# Side-chain changes in a nanobody against a bacterial plasmid stabilization protein

Target, a bacterial plasmid stabilization protein: MKNGYKVFWTQNALDELSRTIEYLENNFTEKELKKLAQKLEDTIEVISKSPTIYPNADSKKIYKAIILKFNTLYYRIKDNNIEILSFFSNRQNPGKRKI

Starting nanobody, numbered sequentially along the chain: EVQLVESGGGLVEAGGSLRLSCVASGLTLRPSHLAWFRQVPGQEREFVSHISALSGRTYYADSVKGRFTISRDNAKNAMYLQMNELKPDDTAVYYCAASRSSSITLSSVSDADFWGQGTQVTVSS

Folding the sequences together gives this model.
Amino acid sequence: MKNGYKVFWTQNALDELSRTIEYLENNFTEKELKKLAQKLEDTIEVISKSPTIYPNADSKKIYKAIILKFNTLYYRIKDNNIEILSFFSNRQNPGKRKI
Amino acid sequence: EVQLVESGGGLVEAGGSLRLSCVASGLTLRPSHLAWFRQVPGQEREFVSHISALSGRTYYADSVKGRFTISRDNAKNAMYLQMNELKPDDTAVYYCAASRSSSITLSSVSDADFWGQGTQVTVSS
């Protein structure tokens, strides 16, 4: 079987990823940052191969995968690709989520 | 505009070492997978090593395992290949490659979205 779907990040999701990394670098150890990175990468691989495996979010077109306890990855399937819409902190107000 | 620029190639005797560098511009590398490929004239480009986008997991072609080490420095938008115990069979043009996709399969030429111009490595016997 060929490789799964290609996975791309929106600018919003890239900004959120950057802020999360900065927060962890300032408040946690390198070990915790590595653990998040490994889980996120593993989750993206699963999504790439089985994009409908995680539950829908508020919309039937948007899916969500919880990354450890800290963040939720929101994504959609678009044009035979996967687009990561948000990498959202679970401690933030859900109304600030831009998906 | 995405640009990948390799450096560090040269002539070295068998058993010697070289360190290749690849510096990127116009691309946020943190979610991008990075790889080294190499090409001998008259042959197709072959996979050498891959470093994953986020976790930094590394993968190597069997022919270079234990001798080559890939690394990346996301703050400098750079990737490196430390090549030890070089053999004449390692003589090739080495190419830096990148994918905008965060999925993990930058081990085939068709998976790469961006390429550098290459740097020559020549290993004399």

Every structure and outcome here reflects a computed view of the interface, and none was measured in a laboratory.

(1) D113G made the modelled interaction much weaker. In the nanobody's CDR3, D113 had formed a salt bridge with target K6. Glycine removed the charge and may have loosened the loop, but the mutant could not be placed reliably on the target, so the cause remained uncertain.

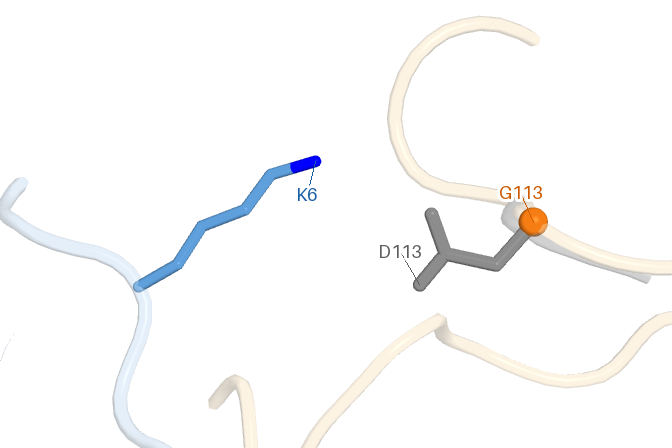
D113G beside target K6, with the old side chain in gray, the new residue in orange and the target in blue. Each close-up shows one of several predicted models, with close polar atoms joined by dashes; the text goes by what most predictions agree on, which may be fewer bonds.

(2) S55W+S101Y+I104D+D113W was predicted to impair binding severely, and gave no dependable complex. Binder S55 and S101 had hydrogen-bonded to target E41 and V7, respectively, where large rings may not have fitted. I104D also brought an acid toward target E45, while D113W removed the charged partner of target K6.

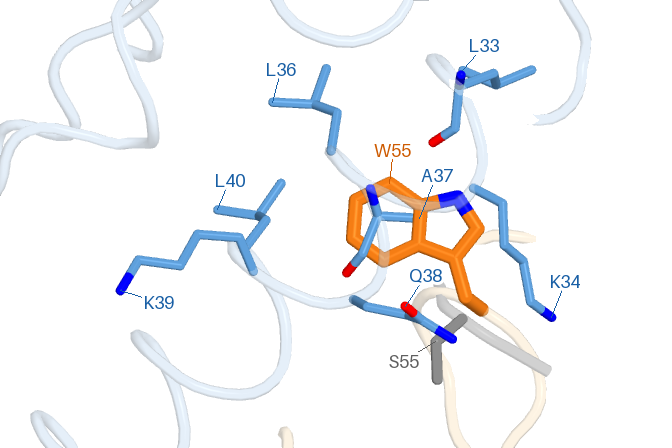
S55W with target A37, Q38 and neighboring residues.

(3) D111N left predicted binding about the same. Both aspartate and asparagine only grazed target N3, suggesting that charge mattered little at this CDR3 position. Binder R30 gained a salt bridge with target E25, but the starting design remained the parent sequence.

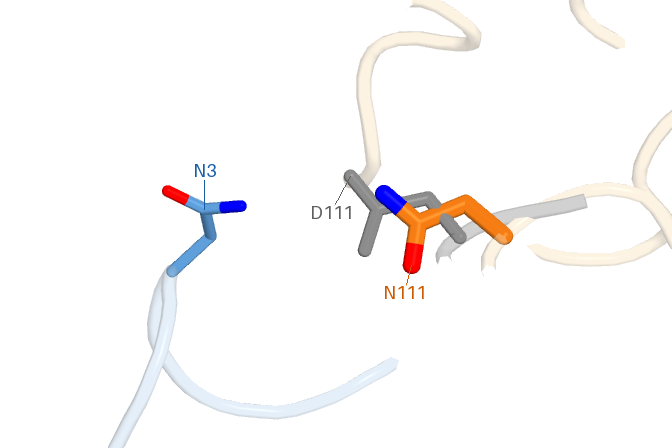
D111N beside target N3.

(4) With S52K+S101D+S108R, the modelled interaction got stronger. In CDR2, K52 traded serine's hydrogen bond with target E41 for packing against it and a salt bridge with target E45. In CDR3, D101 kept the contacts with target K6 and V7 and added a salt bridge with target K2, while binder R108 reached target M1. Matching charges on both loops probably helped, though no change was tested alone. This mutant became the parent sequence.

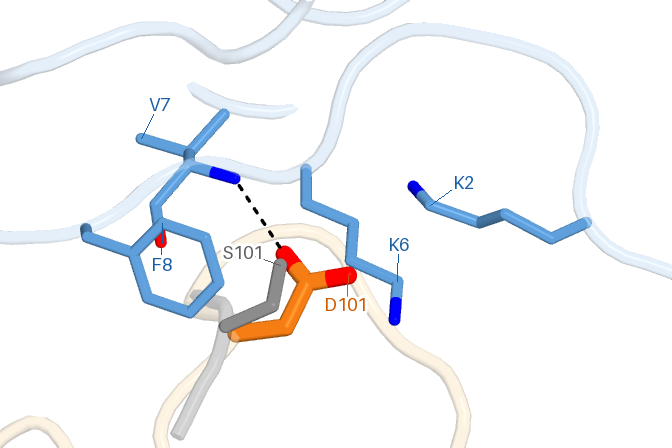
S101D with target K2, K6, V7 and F8.

(5) R30M+P31F+L54I was less likely to bind, by the model. Binder M30 still touched target I21 but lost the salt bridge with E25, and binder F31 left target W9 to lie against L14, L17 and S18. Binder I54 met target L17 in place of A37, L40 and E41. Its neighbor S55 lost contacts too, suggesting that CDR2 sat less well on the helix.

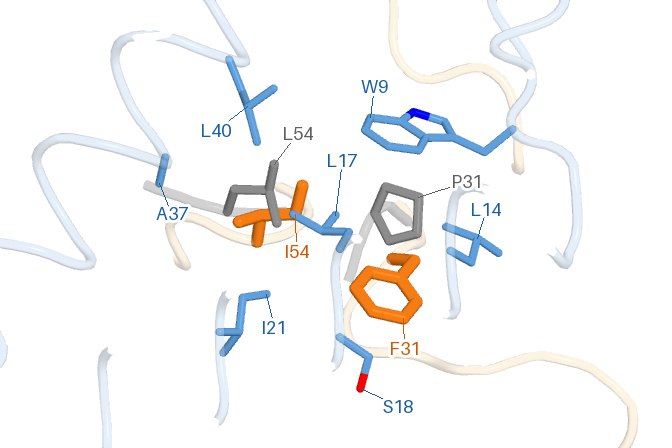
L54I and P31F with target W9, L14, L17, S18, A37 and L40.

(6) P31V+L54R+R57S+R108V sharply weakened the modelled interaction, leaving no trustworthy arrangement to inspect. In the parent sequence, L54 had rested on target A37, L40 and E41, and R57 had paired with target E41 and D42. Putting a charge on a partly nonpolar patch and removing one from an acidic patch were both plausible costs.

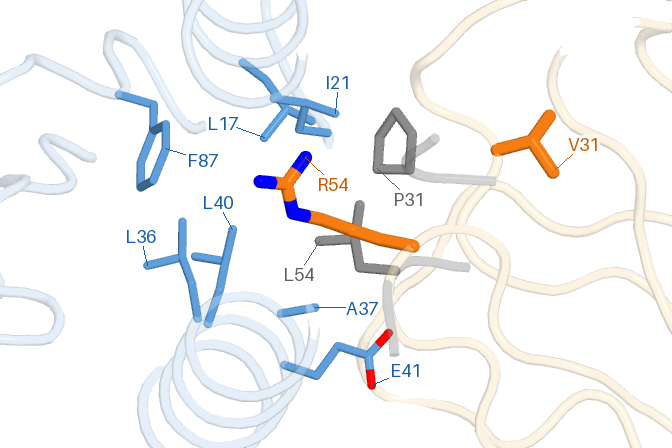
L54R and P31V with target L17, I21, A37, L40 and E41.

(7) R30F+K52R+S55K made binding far less likely in the model, which settled on no reliable complex. K52R preserved a positive charge, but R30F removed the partner of target E25. S55K replaced a small hydroxyl suited to hydrogen bonding with target E41, possibly crowding the helix.

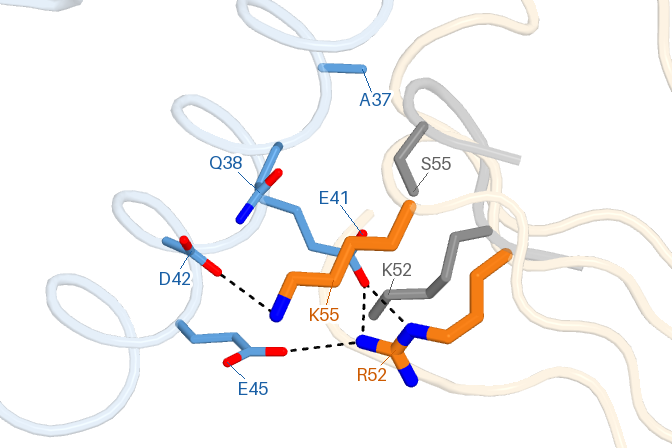
S55K and K52R with target A37, Q38, E41, D42 and E45.

(8) For S55T+R100Q+S102R, the prediction was a large loss of binding. Binder S102 had paired backbone to backbone with target V7 while packing against V7 and I44, a spot probably too tight for arginine. Binder S55 and R100 had also touched the target, and without a credible new structure the three effects could not be separated.

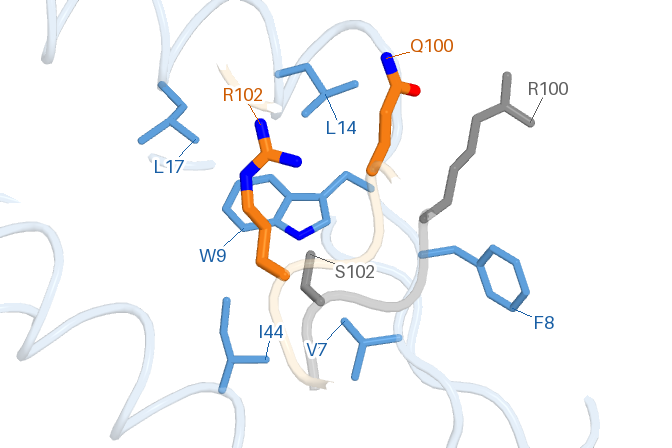
S102R and R100Q with target V7, F8, W9 and I44.

(9) K52N+L54W+R108M was predicted to impair binding. Binder N52 lost the salt bridge with target E45, and M108 no longer held target M1. Binder W54 found target W9, L17 and I44 but gave up leucine's contacts, while S55 lost its backbone hydrogen bond to target E41. The new nonpolar packing apparently did not repay these losses.

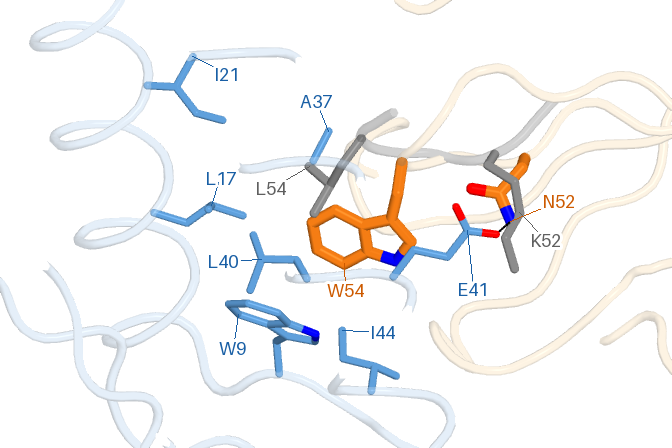
L54W and K52N with target W9, L17, L40, E41 and I44.

(10) S55F+S102T+S103F gave a much weaker modelled interaction, with no well-defined placement. All three binder serines had made close hydrogen bonds, S103 to target K2, S48 and the Y5 backbone. Two rings and a branched side chain may have kept the loops from approaching as closely.

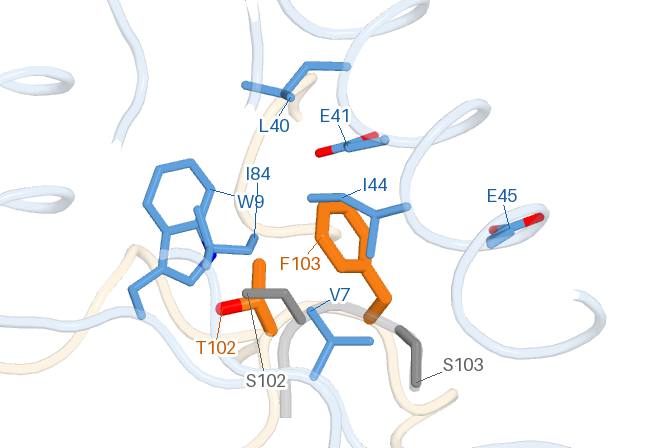
S103F and S102T with target V7, W9, I44 and E45.

(11) K52R+S102A+S103G+R108S made little difference to predicted binding and was not kept. Binder R52 formed salt bridges with target E41 and E45, and A102 retained the backbone pairing with target V7. However, G103 lost serine's hydrogen bonds and S108 lost touch with target M1. Gains and losses may have cancelled.

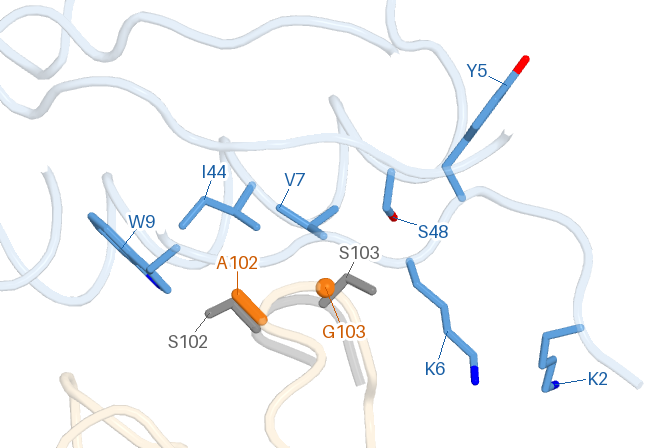
S103G and S102A with target K2, Y5, V7, W9, I44 and S48.

(12) S103V weakened the modelled interaction. Valine packed against target V7, I44, E45 and S48, but the hydrogen bonds to target K2, Y5 and S48 disappeared. Binder S102 also lost contact with target I44. Touching a broad surface was not enough, perhaps because the branched side chain both removed a hydroxyl and displaced its neighbor.

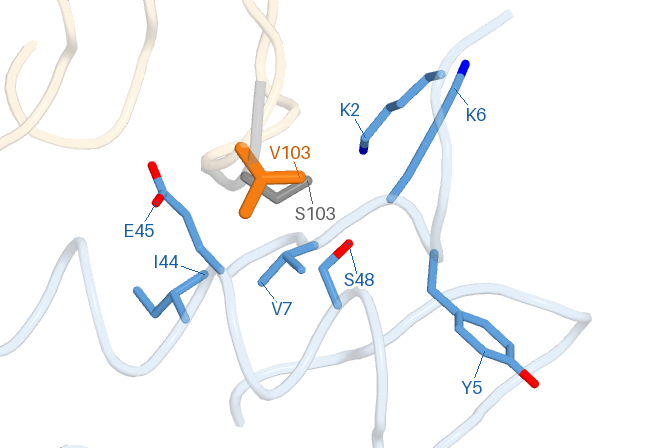
S103V with target K2, Y5, V7, I44, E45 and S48.

(13) P31I+L54W+D101N+R108K was much less likely to bind, by the model, and its new contacts could not be trusted. D101N removed the charge that had paired with target K2. The larger residues at binder positions 31 and 54 may also have upset the packing on target W9 and L14, and on target A37 and L40.

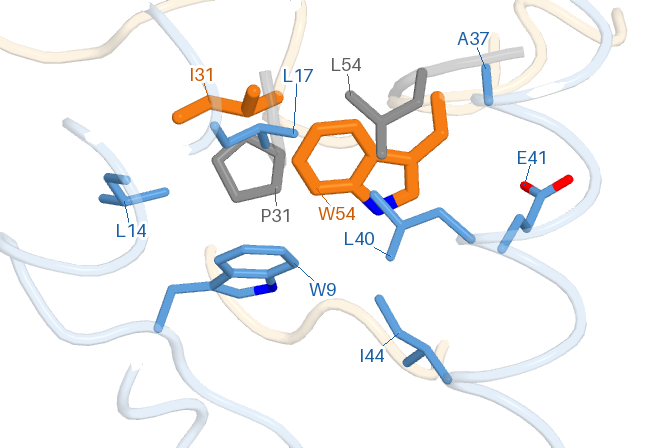
L54W and P31I with target W9, L14, L17, A37 and L40.

(14) S102A was predicted to improve binding and joined the parent sequence. Alanine gave up a hydrogen bond to target W9 but kept the backbone pairing with target V7 and the packing on V7 and I44. Binder L54 also gained contact with target L17. A methyl group probably suited this nonpolar spot better, since burying a hydroxyl can cost more than its hydrogen bond returns. The accompanying changes in mutant 11 had apparently masked this benefit.

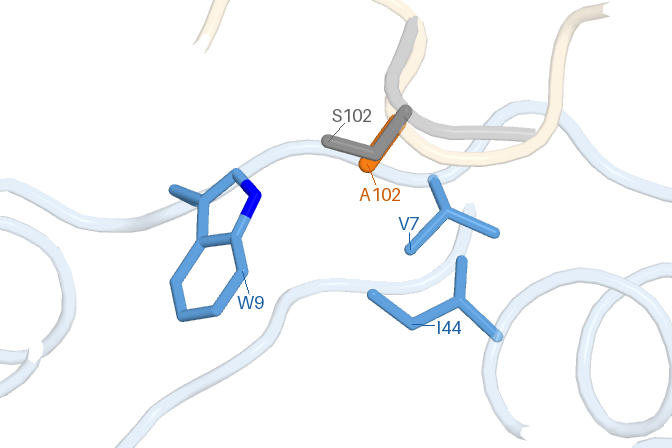
S102A with target V7, W9 and I44.

(15) After L29D+R100L+S103G, the modelled interaction was essentially unchanged, and the parent sequence stayed. Binder D29 only brushed target Q11 and L14, L100 touched target F8 more lightly than arginine had, and G103 lost the hydrogen bonds to target K2 and S48. Binder K52 also lost its salt bridge with target E45. The contacts did not explain why these losses were tolerated.

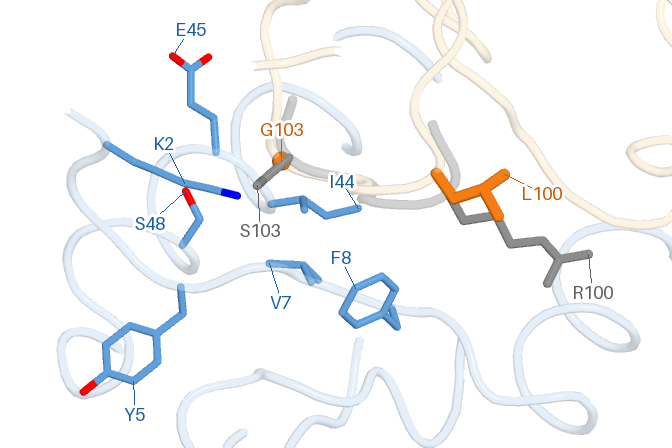
S103G and R100L with target K2, V7, F8, I44, E45 and S48.

(16) R30I+P31A+D101S+R108S greatly impaired predicted binding. Binder I30 and S101 lost the salt bridges with target E25 and K2, respectively, S108 let go of target M1, and A31 shifted from target L14 to W9. Binder L54 and S55 also lost backbone hydrogen bonds to target E41. Removing several charged anchors together probably unsettled the wider interface.

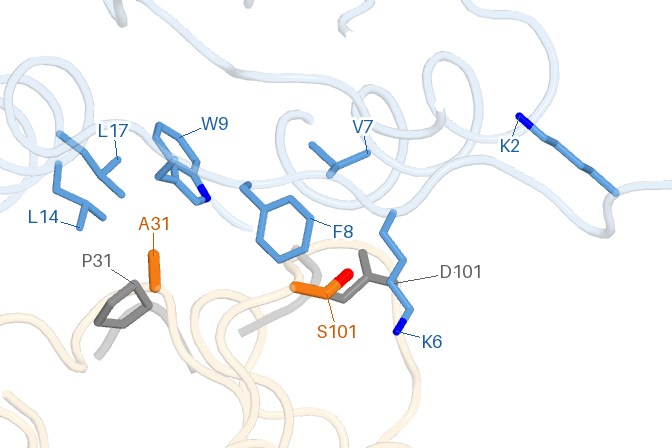
D101S and P31A with target K2, K6, F8, W9 and L14.

(17) L29D+R100L+I104G+T105G strengthened the modelled interaction and was carried forward. Binder G104 exchanged isoleucine's packing on target K2 for a backbone hydrogen bond to target E45. Binder L100 still lay against target F8, while D29 and G105 made little or no contact. Elsewhere, binder K52 gained a salt bridge with target E41 as L54 lost its backbone bond to that residue. Mutant 15 had shared the first two changes, so the glycines may have helped by letting CDR3 settle, but its additional S103G prevented a clean comparison.

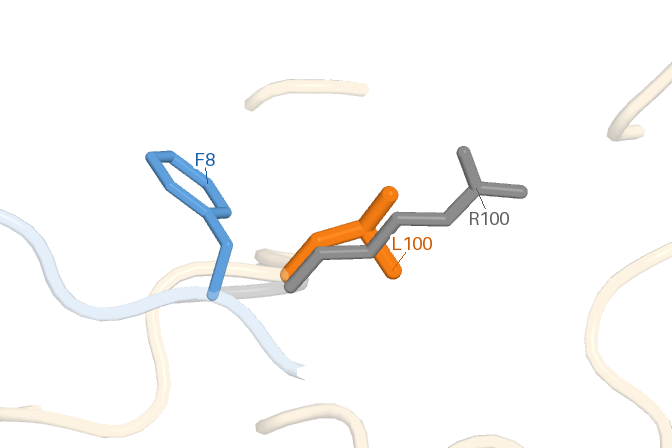
R100L beside target F8.

The best design was mutant 17, which carried L29D+S52K+R100L+S101D+S102A+I104G+T105G+S108R relative to the start. It was predicted to bind far better than the starting nanobody, and its interface was modelled with confidence.

Final sequence: EVQLVESGGGLVEAGGSLRLSCVASGLTDRPSHLAWFRQVPGQEREFVSHIKALSGRTYYADSVKGRFTISRDNAKNAMYLQMNELKPDDTAVYYCAASLDASGGLSRVSDADFWGQGTQVTVSS

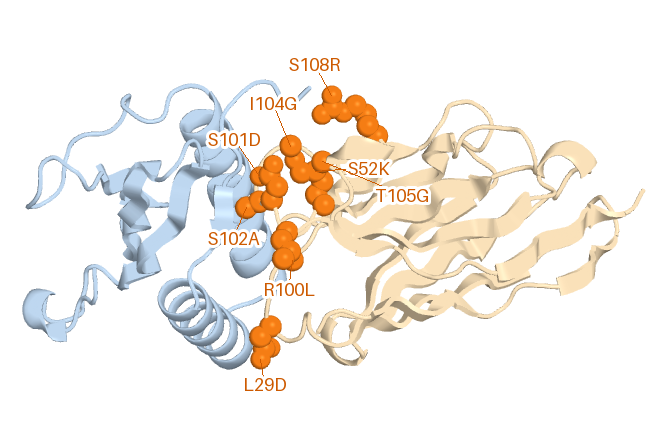
The final complex, with the target in pale blue, the nanobody in pale orange and side chains that differ from the start as orange spheres.

The predictions favored a binder that matched two oppositely charged parts of the target. Against the acidic helix bearing target E41, D42 and E45, the preferred CDR2 had positive side chains at 52 and 57, a small hydrogen-bonding serine at 55, and leucine at 54 to cover target A37 and L40. Near the target's basic N-terminus, the preferred CDR3 had aspartate at 101 facing target K2, along with arginine at 108 reaching the backbone of target M1.

Along the target's strand, the model favored small binder residues: alanine at 102, paired with the backbone of target V7, and serine at 103, where glycine was tolerated in combinations but valine was not favored. Glycines at 104 and 105 and leucine at 100, against target F8, were supported only as part of a group. In CDR1, R30 and P31 covered target L14, with the proline also meeting target W9.

The changes to avoid, by these predictions, were added bulk at binder positions 55, 102 and 103, replacement of P31 or L54, and removal of the matching charges. Most of that evidence came from combined changes. Binder D113 was also worth keeping: although it was not among the final contacts, changing it alone to glycine greatly weakened the starting design's modelled interaction.